Mutations in a minibinder against a SUKH-3 immunity protein

The target is the SUKH-3 immunity protein of a toxin-antitoxin system from Micromonosporaceae, or possibly one domain of it.

Target sequence: MKPTRQPTTSSDIDPVITPAALLRAAAVYLQHHGWTQHQFYDLIADTTGPFPPACASGAIMTAATGRCLASGICTLDGDEDPDTITAIRALRVFAAWLDLEYTPVGYYETSAIDVIGDWNDYAGRTFDEVIETLTDAADDWDRTHLTGGAR

Starting minibinder: MKKKGIDVLMFFYDDGEVEAFILPEDISEKELKALEEAIEEVAEEIKEAIKKKEKLPKELKVETEDYTFYVLIRGAAVDEDGALVLATFILEEQ

The predicted pose of the binder on its target:
């Protein structure tokens, strides 16, 4: 059946991608394209295509913006783009999961990226731990935001 | 009542290959089969938009034998390198 490009009545459909969805998408990205430390994307290791290995922040930003970011052009310093706003929300959720003392600073979310980067780049960090932690953060967000009746 | 939304991450490569990954959700085998059909149709629509250098559709509706899917699409057009698209498939029984 060919898809219809315009929706029918869809007023009760939630049009916003959740932080949990982005954290899970980031985990899938890492599982299929690789994880790296000390950089957003490993552009030297990527010899085969548009989706280089990423750190946890890089994977979240790519999932949110939909762009292959081999050049690292996805920055969060501009706040007009809806995909950037969505990325910032997911980054904040993940940073808060990682560090109970995390406090957002300003309108741009460089403090969340610093928290995630320090965690990601710890010398003892493992790939399996990154995947599990992204998934756990997503599950926790869903448990606290998507249960019935709660606001 | 609440509708079930299933998130799907799709990788579009410059050679026309598409890989799709269904993110974790409690769905039945019947729902999964219908979802896989809907994903294939949506992936073809997105692939055609990329090939024609058109803006990606934001919303699609796909009807299968047992289910209707309302599809919310996010992603960026990629000129030469590929595209990553996250989409939510909202499932409704017919």
């Amino acid at each position: 059946m060919k898809p219809t490009r315009q929706p029918t009545t869809s007023s009760d459909i939630d049009p916003v991608i959740t932080p949990a969805a982005l954290l899970r998408a980031a985990a899938v990205y890492l599982q299929h394209h690789g994880w790296t430390q000390h950089q957003f994307y490993d552009l030297i290791a990527d010899t085969t295509g548009p989706f280089p290995p990423a750190c946890a922040s890089g994977a979240i930003m790519t999932a949110a913006t939909g762009r292959c970011l081999a050049s690292g052009i996805c920055t969060l310093d501009g706040d007009e783009d809806p995909d950037t706003i969505t990325a910032i929300r997911a980054l904040r959720v993940f940073a808060a999961w990682l560090d109970l003392e995390y406090t957002p600073v300003g309108y741009y979310e460089t403090s969340a990226i610093d928290v995630i980067g320090d965690w990601n780049d710890y010398a003892g960090r493992t790939f399996d731990e990154v995947i599990e932690t992204l998934t756990d953060a997503a599950d926790d967000w869903d448990r606290t935001h998507l249960t019935g009746g709660a606001r | 009542m609440k509708k079930k939304g299933i998130d799907v991450l799709m990788f579009f490569y410059d050679d026309g290959e598409v890989e799709a990954f269904i993110l974790p959700e409690d769905i039945s085998e019947k729902e999964l089969k219908a979802l896989e059909e809907a994903i294939e149709e949506v992936a073809e629509e997105i692939k055609e938009a990329i090939k024609k250098k058109e803006k990606l559709p934001k919303e699609l509706k796909v009807e299968t034998e047992d289910y209707t899917f309302y599809v919310l699409i996010r992603g960026a057009a990629v000129d030469e390198d590929g595209a990553l698209v996250l989409a939510t498939f909202i499932l409704e029984e017919q």

All structures here are predictions, and each effect comes from comparing modelled interfaces, with nothing measured.

The first variant gives the binder serine in place of Pro24, methionine in place of Glu41, aspartate in place of Glu63 and histidine in place of Leu86. Predicted affinity is lower, so the starting design remains the incumbent, the best so far, on which the next variant is built. The original residues touch the target's Arg24 (Pro24), its N-terminus (both glutamates) and its Ile17 and Ala25 (Leu86). A polar histidine may suit that last, hydrophobic patch poorly, but the variant cannot be placed reliably and no single mutation can be blamed.

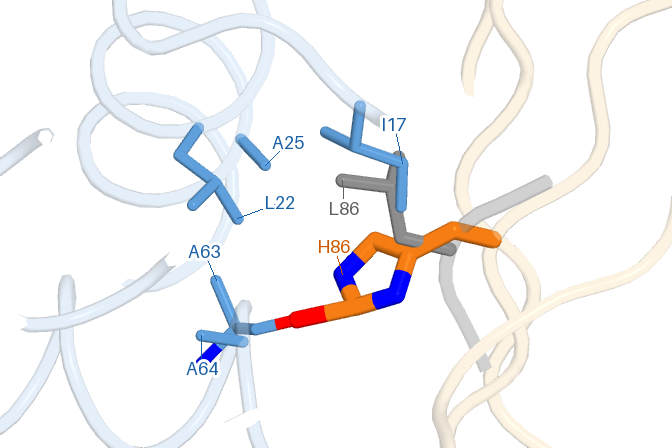
Histidine (orange) in place of binder Leu86 (gray), with target residues including Ile17, Leu22 and Ala25 in blue. In every panel, a dashed line is a polar contact in that particular model; some don't hold up in repeat predictions, and the text doesn't count them.

With phenylalanine in place of Lys3, alanine in place of Phe11, glutamine in place of Glu45 and serine in place of Leu84, the modelled interface deteriorates sharply. In the incumbent, Phe11 lies against target Tyr29, His33 and Phe51, Leu84 against target Phe51, Thr62 and Gly66, and Glu45 forms a salt bridge with target Arg5. Removing so much nonpolar surface along with a charge pair could explain why no dependable complex emerges.

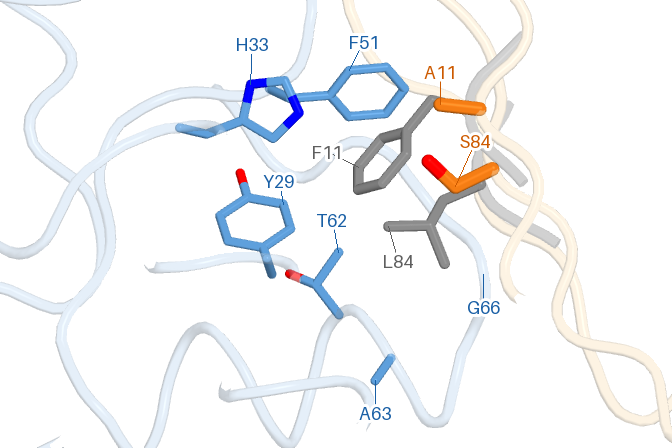
Serine in place of Leu84 and alanine in place of Phe11, overlaid on the earlier design's pose near target Tyr29, His33, Phe51 and Thr62.

Isoleucine in place of Leu23, methionine in place of Glu41, valine in place of Leu72 and leucine in place of Gly82 are together predicted to weaken binding. Binder Ile23 keeps target Arg24 and Ala25 but no longer reaches Val28. Met41 still lies against target Met1 and Pro3, without the glutamate's hydrogen bonds to the target backbone. The shorter Val72 loses target Pro15 and only grazes Ile13, which also parts from binder Tyr70. Leu82 gains a contact with target Pro50, apparently too little to make up for these losses.

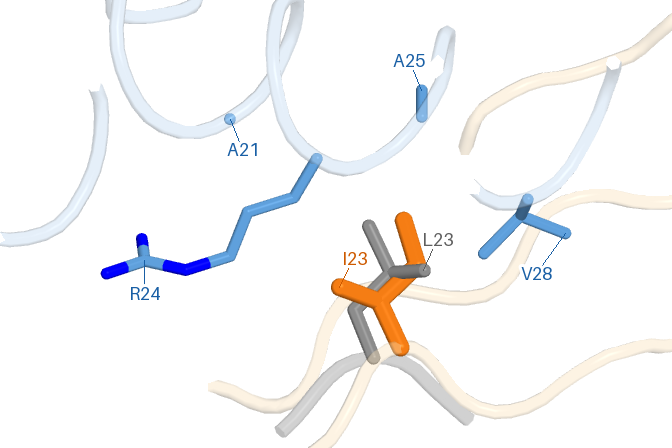
Isoleucine in place of Leu23, beside target Ala21, Arg24, Ala25 and Val28.

Tyrosine in place of Phe11, on its own, is predicted to be severely damaging. The mutation adds only a hydroxyl to this ring on the binder's first strand, yet the binding geometry becomes uncertain. The site formed by target Tyr29, His33 and Phe51 may offer that group neither room nor a hydrogen-bond partner.

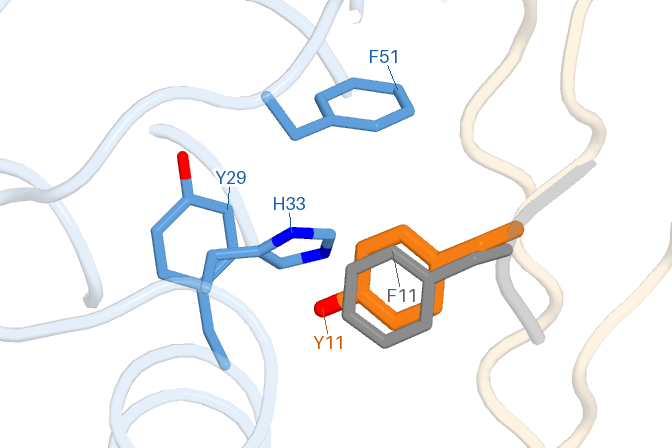
Tyrosine in place of Phe11, with target Tyr29, His33 and Phe51.

With tryptophan in place of Leu86, predicted affinity is much lower. The leucine projects from the binder's fifth strand onto target Ile17 and Ala25. The variant has no trustworthy placement from which to read new contacts, but a rigid double ring is plausibly too large for a space that leucine fits.

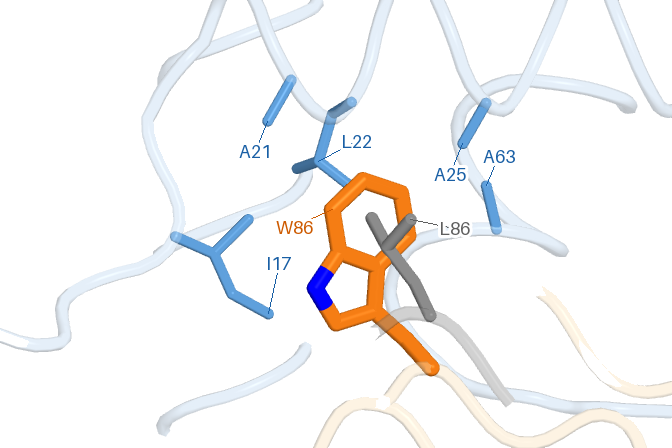
Tryptophan in place of Leu86, near target Ile17, Ala21, Leu22, Ala25 and Ala63.

Phenylalanine in place of Leu23 is predicted to be strongly deleterious. This binder loop residue rests on a target helix at Arg24, Ala25 and Val28, and with the ring present the binder finds no well-defined position. Both side chains are hydrophobic, so the difficulty is probably one of size and shape.

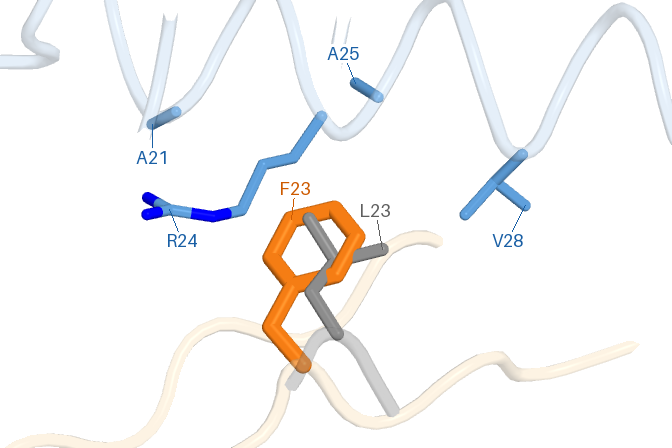
Phenylalanine in place of Leu23, with target Ala21, Arg24, Ala25 and Val28.

Tyrosine in place of Leu72 is predicted to strengthen binding, and this variant becomes the incumbent. On the binder's fourth strand, the leucine touches target Ile13 and Pro15, whereas the tyrosine settles on Pro15. Aromatic rings often stack well on proline, which may be the advantage here. Elsewhere, binder Tyr13 gains target His33, Leu23 loses target Arg24, and target Met1 loses both its hydrogen bond from Glu41 and its packing with Glu63, so the effect may not be purely local.

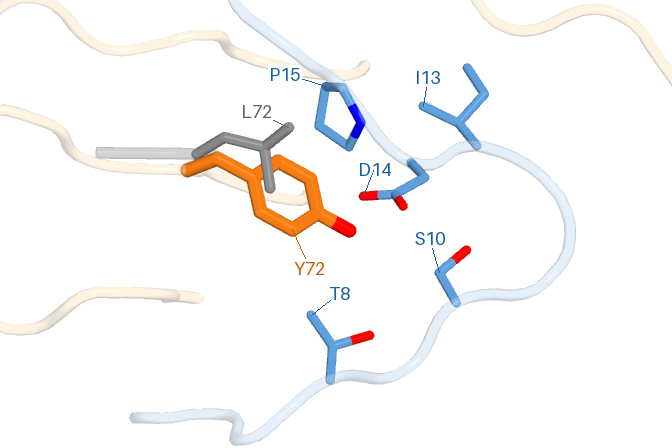
Tyrosine in place of Leu72, near target Ile13, Asp14 and Pro15.

The next variant combines isoleucine in place of Phe11, lysine in place of Pro57, phenylalanine in place of Tyr72 and phenylalanine in place of Leu86. Its predicted affinity is far lower. In the incumbent, Phe11 meets target Tyr29, His33 and Phe51, Tyr72 meets target Pro15 and Leu86 meets target Ile17, while Pro57 has no lasting partner. The new complex is too uncertain to interpret. The result agrees with the sensitivity already seen at binder positions 11 and 86, though it isolates neither.

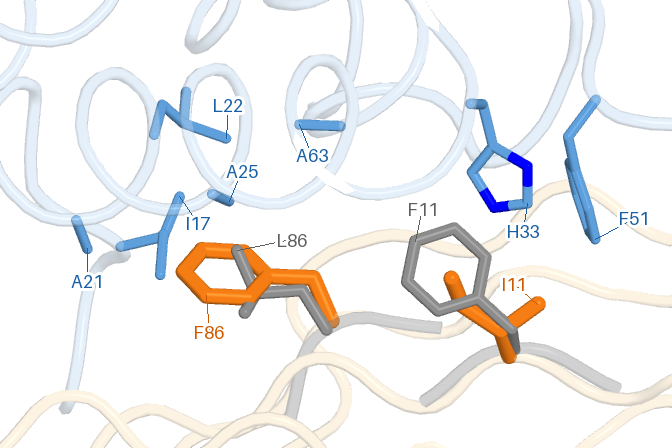
Isoleucine in place of Phe11 and phenylalanine in place of Leu86, overlaid on the earlier design's pose near target Ile17, Ala25, His33 and Phe51.

Threonine in place of Glu63 together with aspartate in place of Val78 is predicted to be advantageous, and both mutations are carried forward. Their own contacts do not explain the gain: binder position 63 only brushes target Met1 before and after, and position 78 makes no consistent contact in either form. New packing appears elsewhere, between binder Glu45 and target Pro3, and from binder Thr88 and Ile90 onto target Pro15. A small adjustment in how the two chains sit together may be responsible.

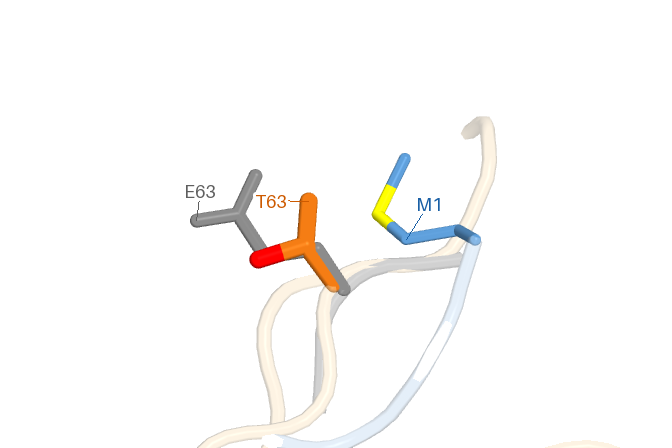
Threonine in place of Glu63, with target Met1.

With leucine in place of Gly5, the modelled interface improves, giving a new incumbent. The glycine, on the binder's first strand, hardly reaches the target's C-terminal Arg151, while the leucine lies against it. The added side chain presumably supplies a nonpolar surface for the aliphatic part of the arginine.

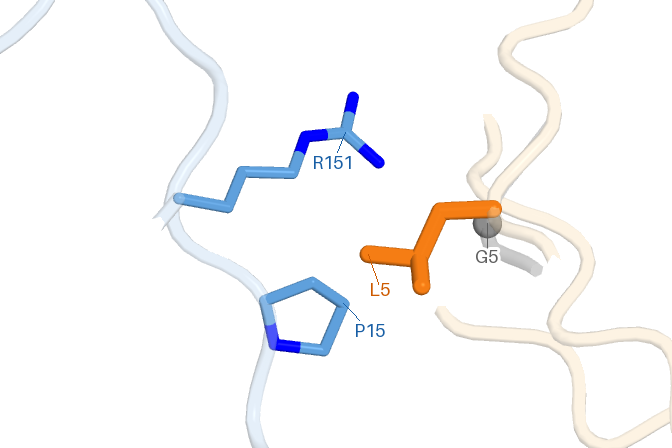
Leucine in place of Gly5, with target Pro15 and Arg151.

Valine in place of Tyr13 and lysine in place of Ala83 are together predicted to weaken binding greatly. In the incumbent, Tyr13 hydrogen-bonds to target His33 and lies against both that histidine and Phe51, which binder Ala83 just grazes. Valine has neither the reach nor the hydroxyl of tyrosine, and lysine would bring a long, charged chain toward the same aromatic patch. Either could contribute, and the variant yields no reliable arrangement to tell them apart.

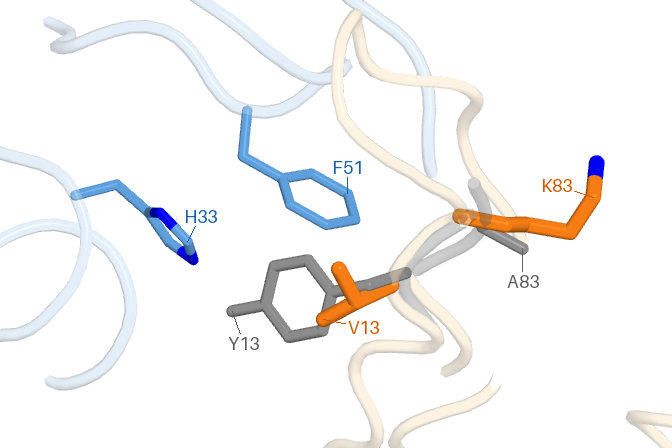
Valine in place of Tyr13 and lysine in place of Ala83, overlaid on the earlier design's pose near target His33 and Phe51.

Another variant has proline in place of Asp14, aspartate in place of Glu45, valine in place of Glu59 and lysine in place of Asp81. Predicted affinity is higher, and all four mutations join the incumbent. On the binder's helix, Asp45 forms a salt bridge with target Arg5, replacing the glutamate's contact with target Pro3. Val59 makes a backbone hydrogen bond with target Gln6, where the glutamate only skims the chain. Valine favors strand conformations, so it may help the binder's third strand pair with the target's N-terminal segment. Binder Pro14 comes just within reach of target Pro50, and Lys81 touches that proline less than the aspartate does. Elsewhere, binder Tyr13 gains target Pro50 and binder Arg74 pairs with target Asp14, while binder Leu5 and Asp7 let go of target Arg151. The gain cannot be assigned to any one mutation.

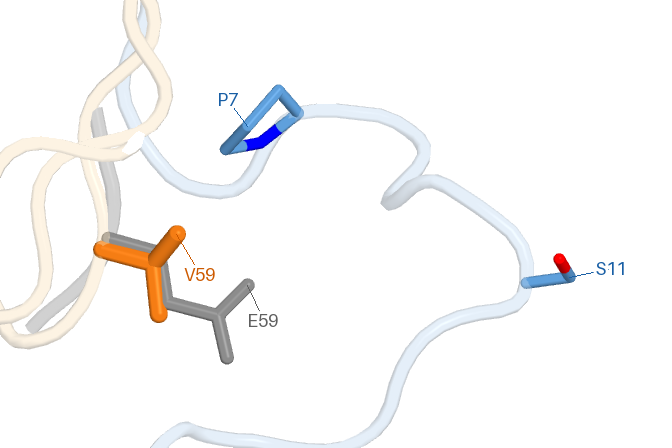
Valine in place of Glu59, with target Pro7 and Ser11.

Histidine in place of Tyr13, paired with leucine in place of Ala76, is predicted to be highly damaging. The smaller ring keeps target Phe51 but loses His33 and Pro50, and Leu76 fails to hold the alanine's contact with target Gly66 and Arg67. The target's N-terminal segment also loosens, losing the backbone bond to binder Val59 among other contacts. Binder Leu5 and Asp7 return to target Arg151 and Glu41 picks up target Arg5, but these gains do not seem to compensate.

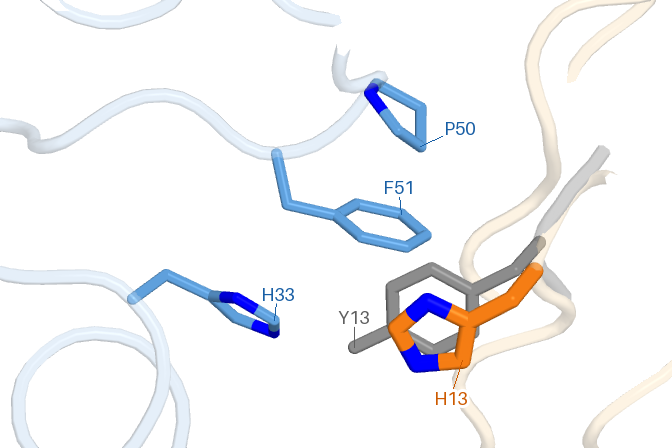
Histidine in place of Tyr13, with target His33, Pro50 and Phe51.

With serine in place of Leu23, the modelled interface deteriorates badly. The leucine covers target Arg24 and Ala25, whereas the small, polar serine makes no persistent contact, and binder Glu41 also slips off target Met1. Taken with the phenylalanine variant, this suggests that the site needs a nonpolar side chain of intermediate size.

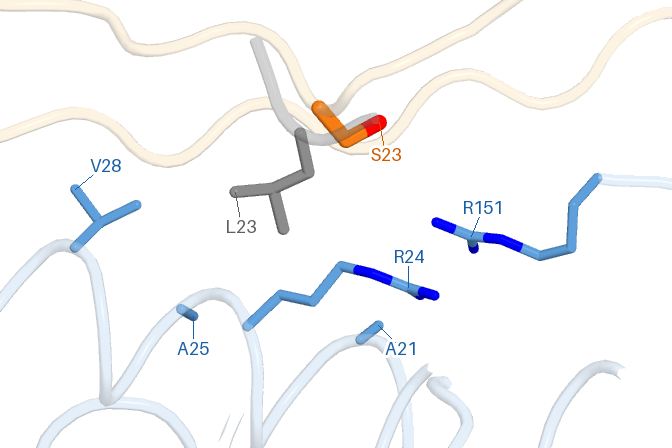
Serine in place of Leu23, near target Ala21, Arg24, Ala25 and Val28.

Tyrosine in place of Leu9 is predicted to be roughly neutral, and the incumbent keeps its leucine. From the binder's first strand, the tyrosine retains target Ala25 and Val28 and extends to Ala63. Binder Phe11 gains target Val28, while binder Leu84 loses target Tyr29. There appears to be room for a ring here, though filling it brings no clear benefit.

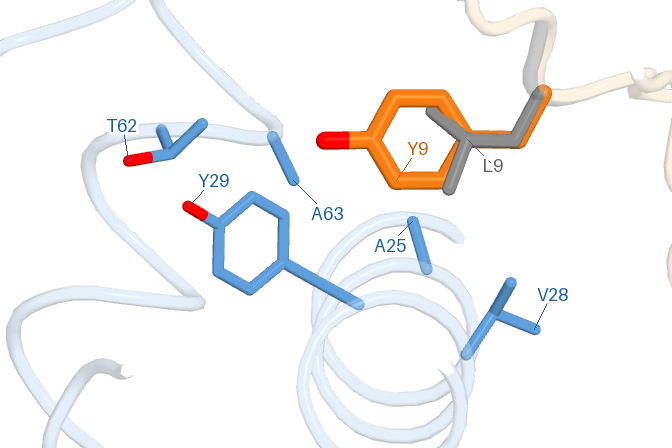
Tyrosine in place of Leu9, among target Ala25, Val28, Tyr29, Thr62 and Ala63.

With glutamate in place of Tyr13 and valine in place of Leu23, predicted affinity is far lower. Glu13 gives up the tyrosine's packing against target His33, Pro50 and Phe51, keeping only a glancing touch on the proline. Val23 still meets target Arg24 and Ala25, although its binder neighbor Pro24 loses Arg24. The contacts point to position 13, where a carboxylate is probably a poor substitute for a ring, but the valine may share the blame.

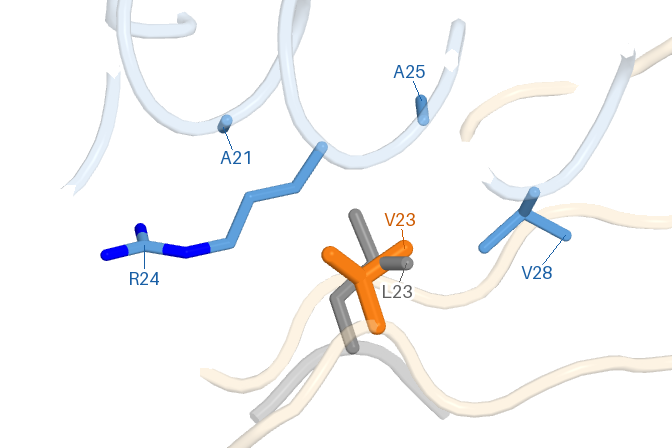
Valine in place of Leu23, beside target Ala21, Arg24, Ala25 and Val28.

Lysine in place of Leu60 is predicted to be tolerated, with no clear change, and is not kept. The leucine, on the binder's third strand, lies against target Pro3 and Arg5, while the lysine finds no regular partner. Binder Glu41 also loses target Met1 and Pro3, and the salt bridge from Asp45 to target Arg5 disappears. These losses do not account for an unchanged outcome, unless side-chain contacts with the target's N-terminus contribute rather little.

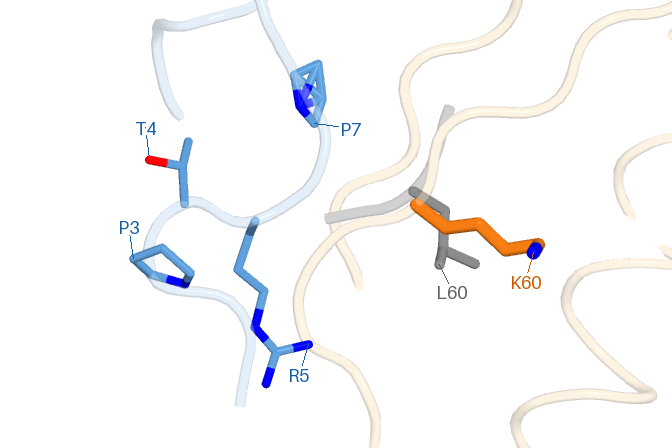
Lysine in place of Leu60, with target Pro3, Thr4, Arg5 and Pro7.

The best design overall carries leucine in place of Gly5, proline in place of Asp14, aspartate in place of Glu45, valine in place of Glu59, threonine in place of Glu63, tyrosine in place of Leu72, aspartate in place of Val78 and lysine in place of Asp81. Its predicted affinity is much higher than that of the starting minibinder, and its interface is modelled with confidence.

Final minibinder: MKKKLIDVLMFFYPDGEVEAFILPEDISEKELKALEEAIEEVAEDIKEAIKKKEKLPKVLKVTTEDYTFYVYIRGAADDEKGALVLATFILEEQ

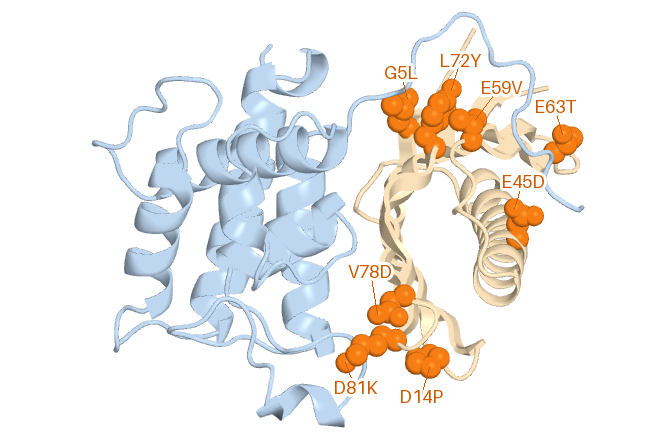
The whole final complex, with the target in pale blue, the binder in pale orange and the side chains that differ from the start as orange spheres.

Against this target, the predictions favor a closely fitted, largely nonpolar binder face. Phenylalanine at binder position 11 and tyrosine at 13 cover target Tyr29, His33, Pro50 and Phe51. Leucine at 23 suits the target helix at Arg24 and Ala25, and leucine at 86 suits target Ile17. Binder Phe21, Ala76 and Leu84 complete this face, though none is tested alone, and position 9 accepts either leucine or tyrosine.

At the edge of that face, the predictions favor tyrosine at binder position 72 against target Pro15. They also favor leucine over glycine at position 5, although its contact with target Arg151 does not persist. Backbone pairing from binder Val59 and Lys61 to target Gln6 and Thr4 accompanies the best design, as do salt bridges from binder Asp45, Arg74 and Lys3 to target Arg5, Asp14 and Asp12 respectively. Their separate value is unproven, and the Arg5 bridge can be lost with little predicted effect.

The mutations to avoid, on these predictions, are an added hydroxyl on binder Phe11, tryptophan at 86, and either a ring or a small polar side chain at 23. Every variant that replaces Tyr13 or shrinks Phe11 is also predicted to bind much more weakly, though always in company with other mutations.